Mutating an antibody Fv against a Cro/Cl family transcriptional regulator

The target is a Cro/Cl family transcriptional regulator from Enterobacterales.

Target sequence: MLKRDLISHFGTATAAAKALGVSKSTVSLWKEIVPWQYALLAEKQTDGALTFDSKSYDKTNESAA

Starting Fv, numbered sequentially along each chain: VH: QVQLVQSGAEVKKPGASVKVSCKAFGYTFTDATIHWVRQAPGQGLEWVGWILIDSGFTNYAQKFQGRVTMTRDTSISTAYMELSRLRSDDTAVYYCARIPNNLEFDEYLDYWGQGTMVTVSS VL: DIQMTQSPSSVSASVGDRVTIACRASQSIRSYLNWYQQRPGKAPQLLIYAASTLQSGVPSRFSGSGSGTDFTLTINSLQPEDFATYYCQQGNPSSFTFGGGTKLEIK

The two are predicted to dock like this:
């Protein structure tokens, strides 16, 4: 799950943080990829509108740029 | 200093429940995920599940689904694991351990609690 | 699930020896392998992460190497405090997998 897709879904980083029940500073610390724990949470909170793709976090795959 | 301090040993009968606590020190409690790992006597490590401390979101190993509940109280920096309908093969040392929430690809348990022995006997 | 196989299951060695412990993943995990030390009666402690990076406070006699599926932990000049069980681990987001452990015993 890309961080920009999460933010785009909710409109702002603050709105995304609120939807996930986390601080804005937590979201701001993430790089390009949403950490997998929060990706699973985001999928649940959006009823699958944002999807957790285990292949994006599979250690056998190349890192996303 | 990061430290995880667990509750004391428990002796339970089959069919009972146990609730183990894990108090965190030396870091912002909401910045990490708490994992629970158990070790039966003379055996290896078995993952039970994790709780995302800031949201309360949980993920359990399938083996424990329906018998385990992980919670936390952020006001006292404490995580909990409750295991219900105990059996003799649940006898183990139960550890809490943490992973920082900002890791993207490398999932390692950098700090562990001292363990809580849970003995289930008739 | 990614299966983690450790070998040997036990090893006897003397103080001052060089010891090598192997860990194999059932599929490539690149460099995302971690090593833990568990002394008798103690909790596991993180020793090495990302295959080769020593955790803070770990003595330099410990080293890790490997990538893909085959990984090794090496202890140079074994010390009395190094007699413990060693576990490798990979962290898949949906499940965590530990190796079966390698018990290092005094000869």

Every structure and outcome described here is a computed prediction, not an experimental measurement.

Step 1 introduces VH F57I + VL S28D. VH Phe57 rests against target Leu40, Leu41 and Lys44, while VL Ser28 grazes target Lys59 and Thr60. As far as binding goes, the pair is predicted to be detrimental, and the starting design remains the current lead. The variant cannot be placed reliably, so poorer coverage of the leucines is only a possible cause.

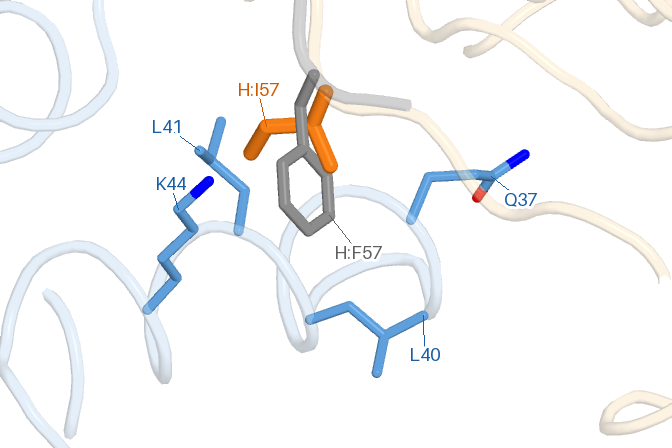
VH F57I overlaid on the earlier pose near target Leu40, Leu41 and Lys44, with the old side chain gray, the new one orange and target residues blue. Here and below, any dashes link polar atoms that lie close in one sampled model; the text counts only contacts that most of the models share.

Step 2, VL Y32T, replaces a ring lying against target Lys59. With this mutation, the Fv is expected to bind much as before, and the current lead stays. The new pose is uncertain, but the ring seems to contribute little at this stage.

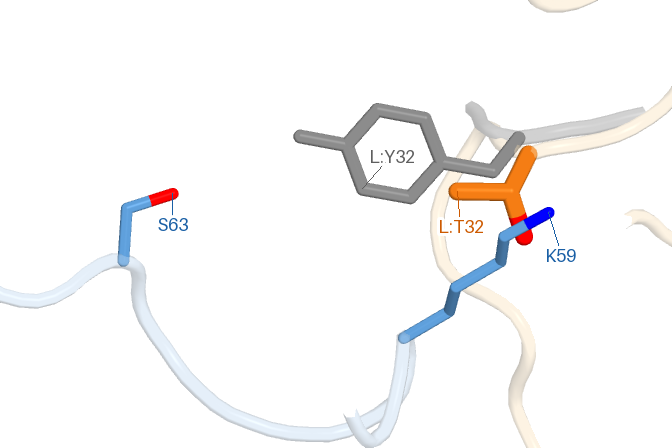
VL Y32T overlaid on the earlier pose, near target Lys59 and Ser63.

Step 3 is VH W50L + VL F96Y. Both original rings meet target Trp36, and VH Trp50 also reaches target Gln37 and Leu40. Computed against the current lead, the outcome is negative for binding. No dependable pose emerges, though disturbed aromatic packing around target Trp36 is a plausible reason.

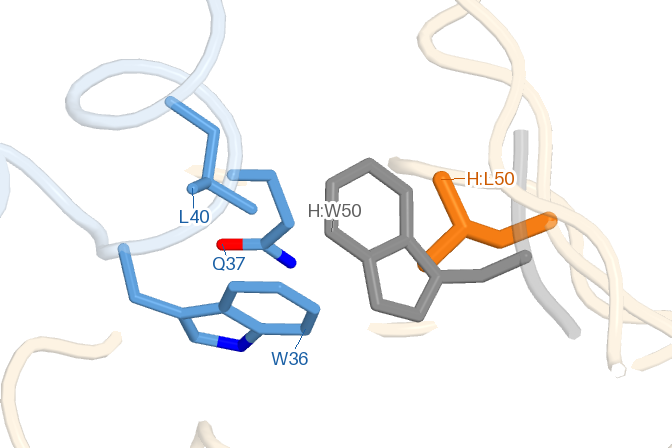
VH W50L with target Trp36, Gln37 and Leu40.

Step 4, VH L52I + VL Y32W, alters the leucine against target Gln37 and Tyr38 and the tyrosine against target Lys59. For binding, the combination is predicted to be detrimental. Both substitutions are conservative, and without a trustworthy pose the loss goes unexplained.

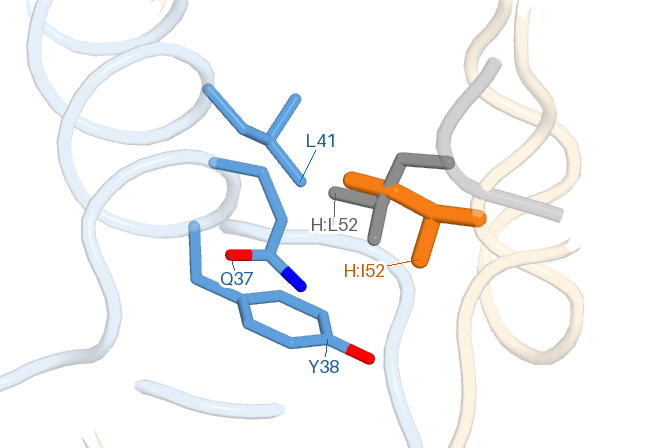
VH L52I with target Gln37, Tyr38 and Leu41.

Step 5 combines VH W50M + VH D54Y + VL Q27H. VH Trp50 covers target Trp36, Gln37 and Leu40; VH Asp54 touches target Val22 and hydrogen-bonds to target Tyr38; VL Gln27 meets target Thr60. With these mutations, the modelled Fv may well bind less avidly. Its placement is unresolved, but losing either the indole or the hydrogen bond could be responsible.

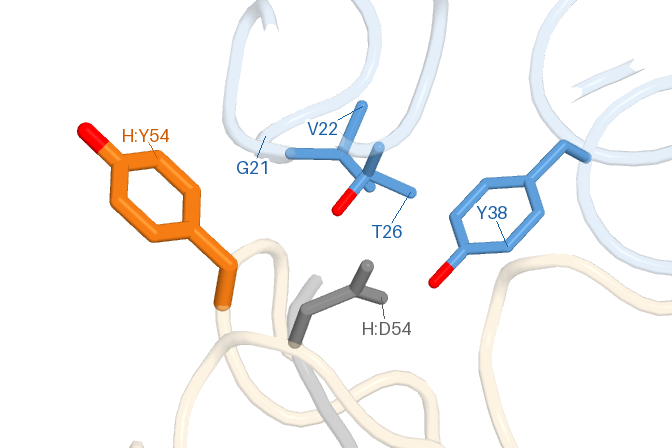
VH D54Y with target Gly21, Val22, Thr26 and Tyr38.

Step 6 makes VH S55A + VL S94G. VH Ser55 brushes target Leu20, Gly21 and Leu41, whereas VL Ser94 has no lasting contact. Against the current lead, the computed outcome is positive, and both mutations are carried forward. VH Ala55 keeps those light contacts and adds target Val22, while VL Gly94 just reaches target Trp36. Shedding hydroxyls may suit these nonpolar surroundings, although neither mutation can be credited alone.

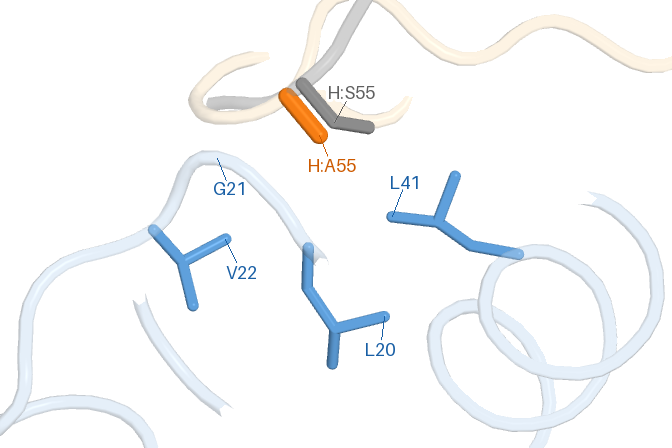
VH S55A with target Leu20, Gly21, Val22 and Leu41.

Step 7, VH E107R, reverses the charge of a residue that leans on target Trp36 and hydrogen-bonds to it. As far as binding goes, the mutation is predicted to be highly beneficial, and it joins the current lead. VH Arg107 stays against that tryptophan and hydrogen-bonds to the backbone of target Tyr57. Elsewhere, hydrogen bonds appear from VH Thr33 to target Gln37 and from VL Tyr32 to the backbone of target Lys59. Arginine's reach and donor groups probably seat the loop better, even though VH Glu104 now approaches the like charge of target Glu62.

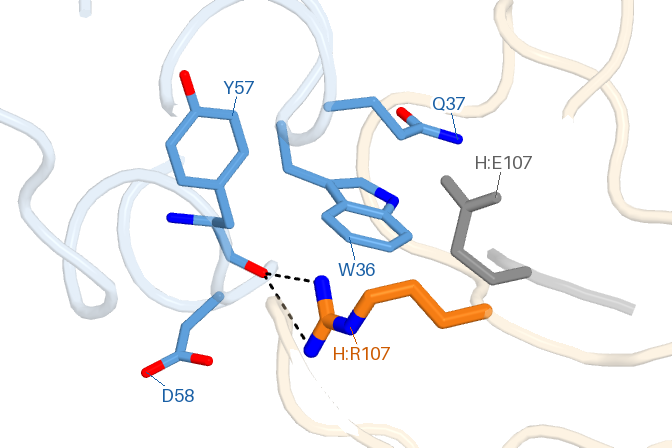
VH E107R with target Trp36, Gln37, Tyr57 and Asp58.

Step 8 is VH L52G + F57R + F105H. VH Leu52 adjoins target Gln37 and Tyr38; VH Phe57 covers target Leu40, Leu41 and Lys44; VH Phe105 lies among target Ile33, Tyr57, Asp58, Lys59 and Glu62. With these mutations, the Fv is expected to bind far less avidly. No reliable pose results, perhaps because so much hydrophobic surface disappears at once.

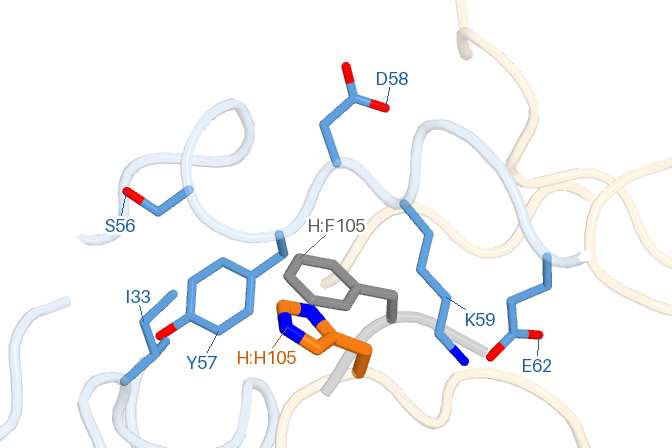
VH F105H with target Ile33, Tyr57, Lys59 and Glu62.

Step 9, VH T33S + F105E, changes the threonine bonded to target Gln37 and the ring beside target Ile33, Tyr57, Asp58 and Glu62. Computed against the current lead, the outcome is strongly negative. VH Ser33 only skims target Gln37, and VH Glu105 retains just a faint contact with target Tyr57. New contacts by VL Tyr32 and VL Phe96 apparently cannot compensate. The missing hydrogen bond and a carboxylate near acidic target residues may both matter.

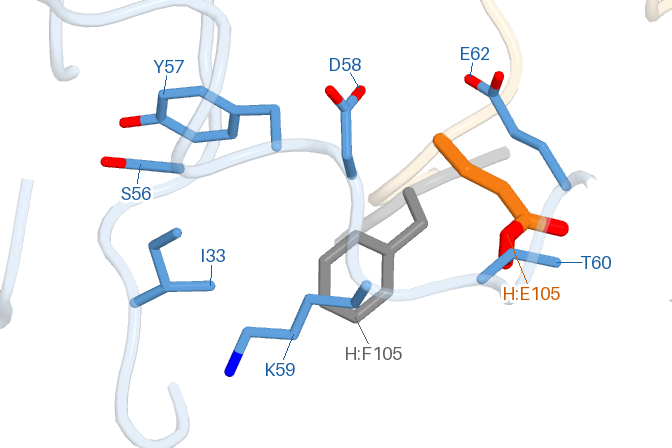
VH F105E with target Ile33, Tyr57, Asp58 and Glu62.

Step 10 brings VH N102Y + VH D106S + VL P93N. VH Asn102 has no stable partner, VH Asp106 forms a salt bridge with target Lys59, and VL Pro93 sits against target Trp36, Phe52 and Tyr57. For binding, the set is predicted to be beneficial, and the variant becomes the current lead. VH Tyr102 now lies against target Pro35 and Tyr38, and VH Ser106 makes a backbone hydrogen bond to target Trp36, while VL Asn93 only grazes target Leu40 and Phe52. VL Arg30 gains contacts with target Ser54 and Lys55, as does VL Phe96 with target Trp36, and VH Glu104 no longer crowds the charge of target Glu62. Together these changes seem to outweigh the lost salt bridge and proline packing.

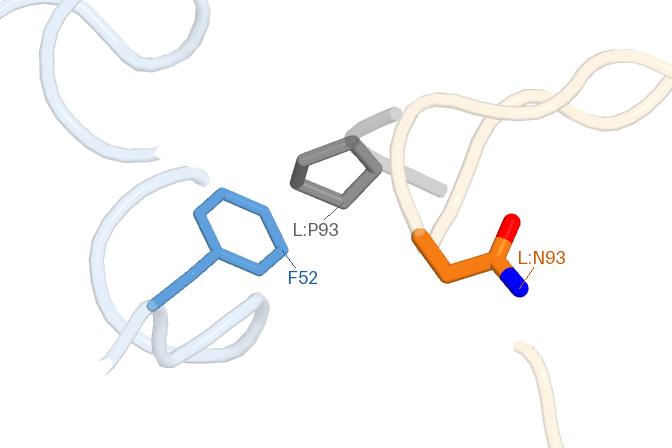
VL P93N near target Phe52, with the old binder overlaid on the new pose.

Step 11 is VH E104S + R107N. VH Glu104 scarcely meets target Glu62, whereas VH Arg107 by now lies along target Trp36 and Tyr57, bonds to the latter's backbone and forms a salt bridge with target Asp58. With this pair, the modelled Fv may well bind less avidly. VH Ser104 makes only glancing contacts and VH Asn107 holds none, which suggests that asparagine lacks the necessary length and charge.

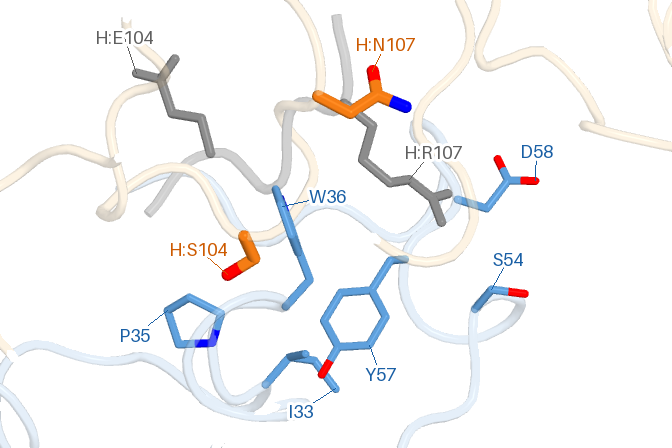
VH E104S + R107N with target Ile33, Trp36, Tyr57 and Asp58.

Step 12, VH F57I + F105V, replaces one ring on target Leu40 and Leu41 and another on target Ile33, Tyr57 and Glu62. Relative to the current lead, the computed outcome is strongly negative. VH Ile57 meets target Tyr38 and Leu41, VH Val105 meets target Tyr57, Lys59 and Thr60, and VH Asp54 loses its hydrogen bond to target Tyr38. The branched side chains probably cannot span the surfaces the rings cover.

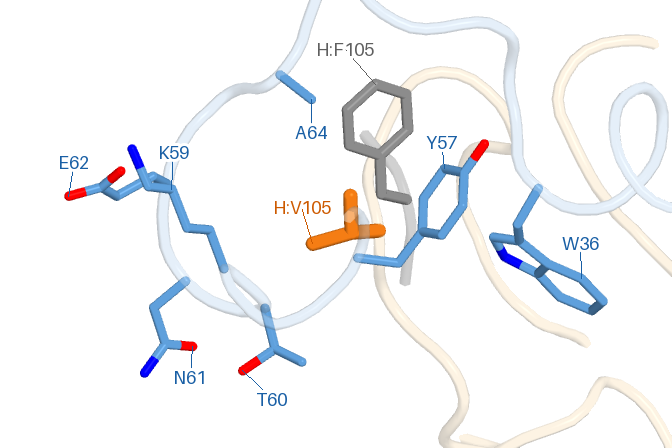
VH F105V with target Tyr57, Lys59, Thr60 and Glu62.

Step 13 combines VH A55L + VL S52D + VL G94E. VH Ala55 now rests on target Tyr38, VL Ser52 has no regular contact, and VL Gly94 brushes target Trp36 and Leu40. As far as binding goes, the set is predicted to be severely detrimental. Yet VH Leu55 adds target Gly21 and Val22, VL Asp52 forms a salt bridge with target Lys59, and VL Glu94 presses on target Leu40. The added bulk may shift the Fv, since VH Trp50 leaves target Gln37 and VH Arg107 loses its bond to target Tyr57.

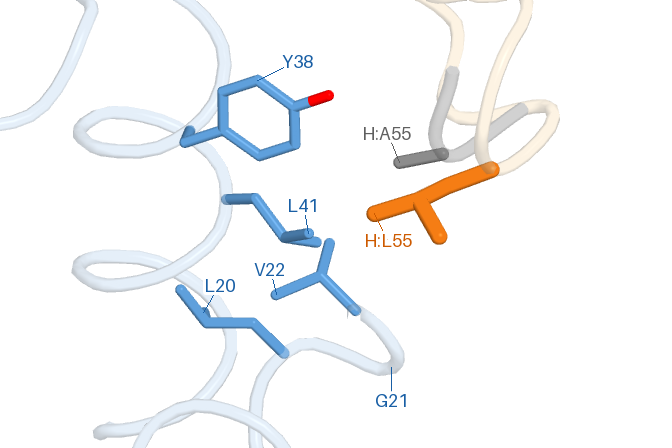
VH A55L with target Gly21, Val22 and Tyr38.

Step 14, VH F57L + VL S52N, changes the ring over target Leu40 and Leu41 along with the unengaged serine. With these mutations, the Fv is expected to bind much less avidly. VH Leu57 reaches target Leu41 and Lys44 but gives up Leu40, and VH Trp50 slips off target Gln37. VL Asn52 and VL Thr53 hydrogen-bond to target Lys59, apparently a poor trade for that packing.

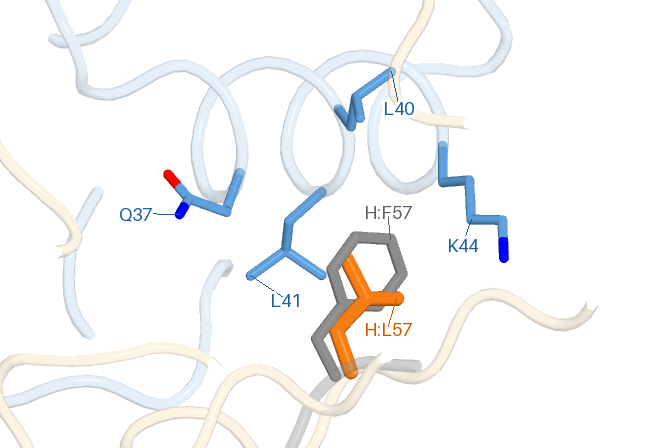
VH F57L with target Leu40, Leu41 and Lys44.

Step 15, VH L52S + F105S, substitutes the leucine on target Gln37 and Tyr38 and the ring on target Ile33, Tyr57 and Glu62. Computed against the current lead, the outcome is sharply negative. The pose is uncertain, but small polar serines presumably leave both patches uncovered.

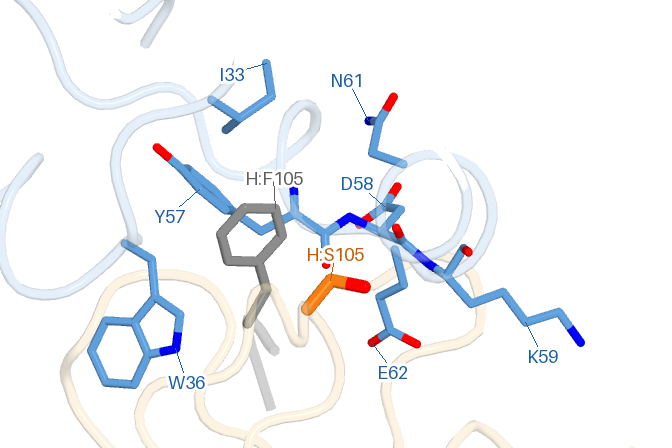
VH F105S overlaid on the earlier pose, near target Ile33, Tyr57 and Glu62.

Step 16, VL G94V, adds a side chain where glycine lightly meets target Trp36 and Leu40. For binding, this single mutation is predicted to be highly detrimental. VL Val94 settles against target Leu40, and VL Asn93 against target Trp36 and Phe52. However, VH Arg107 parts from target Trp36, and VL Arg30 from target Ser54 and Lys55. Glycine's small size or backbone freedom probably lets the surrounding loops fit, a reading consistent with the serine and glutamate variants too.

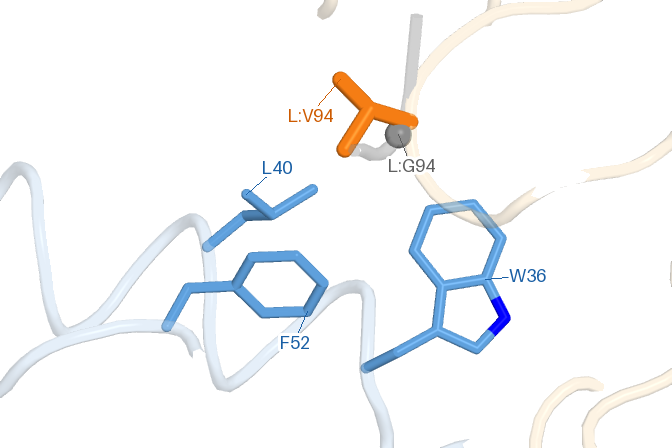
VL G94V with target Trp36, Leu40 and Phe52.

Step 17 is VH Y102N + VL N92R + VL N93P. VH Tyr102 covers target Pro35 and Tyr38, VL Asn92 hydrogen-bonds to target Ser54, and VL Asn93 skims target Leu40 and Phe52. With this set, the modelled Fv may well bind less avidly. VL Arg92 keeps the hydrogen bond and VL Pro93 regains its aromatic neighbours, but VH Asn102 has no steady partner. The missing tyrosine may contribute, as may contacts lost by VH Trp50, VH Phe105 and VL Arg30.

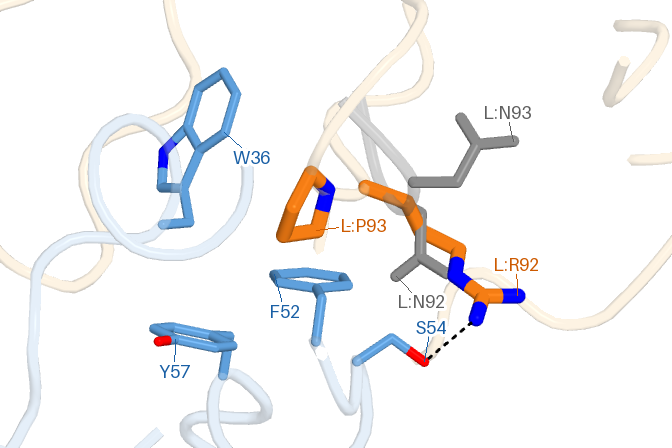
VL N92R + N93P near target Trp36, Phe52, Ser54 and Tyr57, with the old binder overlaid on the new pose.

Step 18, VH W50Y + F105L, exchanges the indole on target Trp36, Gln37 and Leu40 and the ring on target Ile33, Tyr57 and Glu62. Against the current lead, the computed outcome is strongly negative. No pose can be trusted, but the result suggests that size and shape matter as well as hydrophobicity.

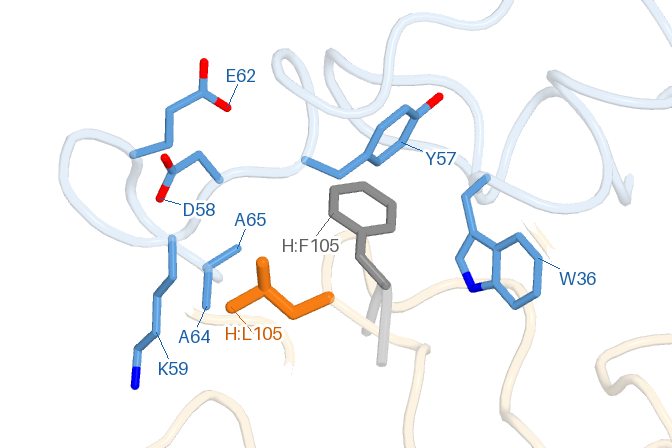
VH F105L with target Trp36, Tyr57, Lys59 and Glu62.

The best design is the lead from step 10, which is predicted to bind far better than the starting Fv. It carries VH S55A + N102Y + D106S + E107R and VL P93N + S94G.

Final Fv: VH: QVQLVQSGAEVKKPGASVKVSCKAFGYTFTDATIHWVRQAPGQGLEWVGWILIDAGFTNYAQKFQGRVTMTRDTSISTAYMELSRLRSDDTAVYYCARIPNYLEFSRYLDYWGQGTMVTVSS VL: DIQMTQSPSSVSASVGDRVTIACRASQSIRSYLNWYQQRPGKAPQLLIYAASTLQSGVPSRFSGSGSGTDFTLTINSLQPEDFATYYCQQGNNGSFTFGGGTKLEIK

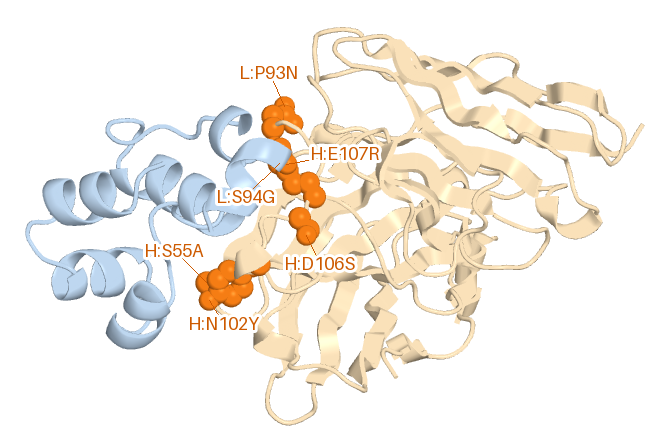
The final complex, with the target pale blue, the Fv pale orange and side chains that differ from the start as orange spheres.

The predictions favor a binder that covers target Trp36, Tyr38, Leu40, Leu41 and Tyr57 with large, well-fitted hydrophobic side chains, here VH Trp50, Leu52, Phe57 and Phe105, joined by VH Tyr102. Every variant that replaces one of these fares worse, although each carries other mutations that blur the individual contributions. VH Ile99 and VL Phe96 add to the packing around target Trp36.

Among polar residues, the clearest preference is for a long, positive arginine at VH 107, within reach of target Asp58 and the backbone of target Tyr57. The modelled interface also uses hydrogen bonds from VH Thr33, Asp54 and Ser106 to target Gln37, Tyr38 and Trp36, respectively. VL Arg30 and VL Asn92 bond to target Ser54, and the former also pairs with target Asp58.

The predictions favor glycine at VL 94 and, less certainly, a small residue at VH 55. They argue against adding bulk at those positions, against shrinking or charging the aromatic side chains, and against giving up central packing for new polar contacts with target Lys59.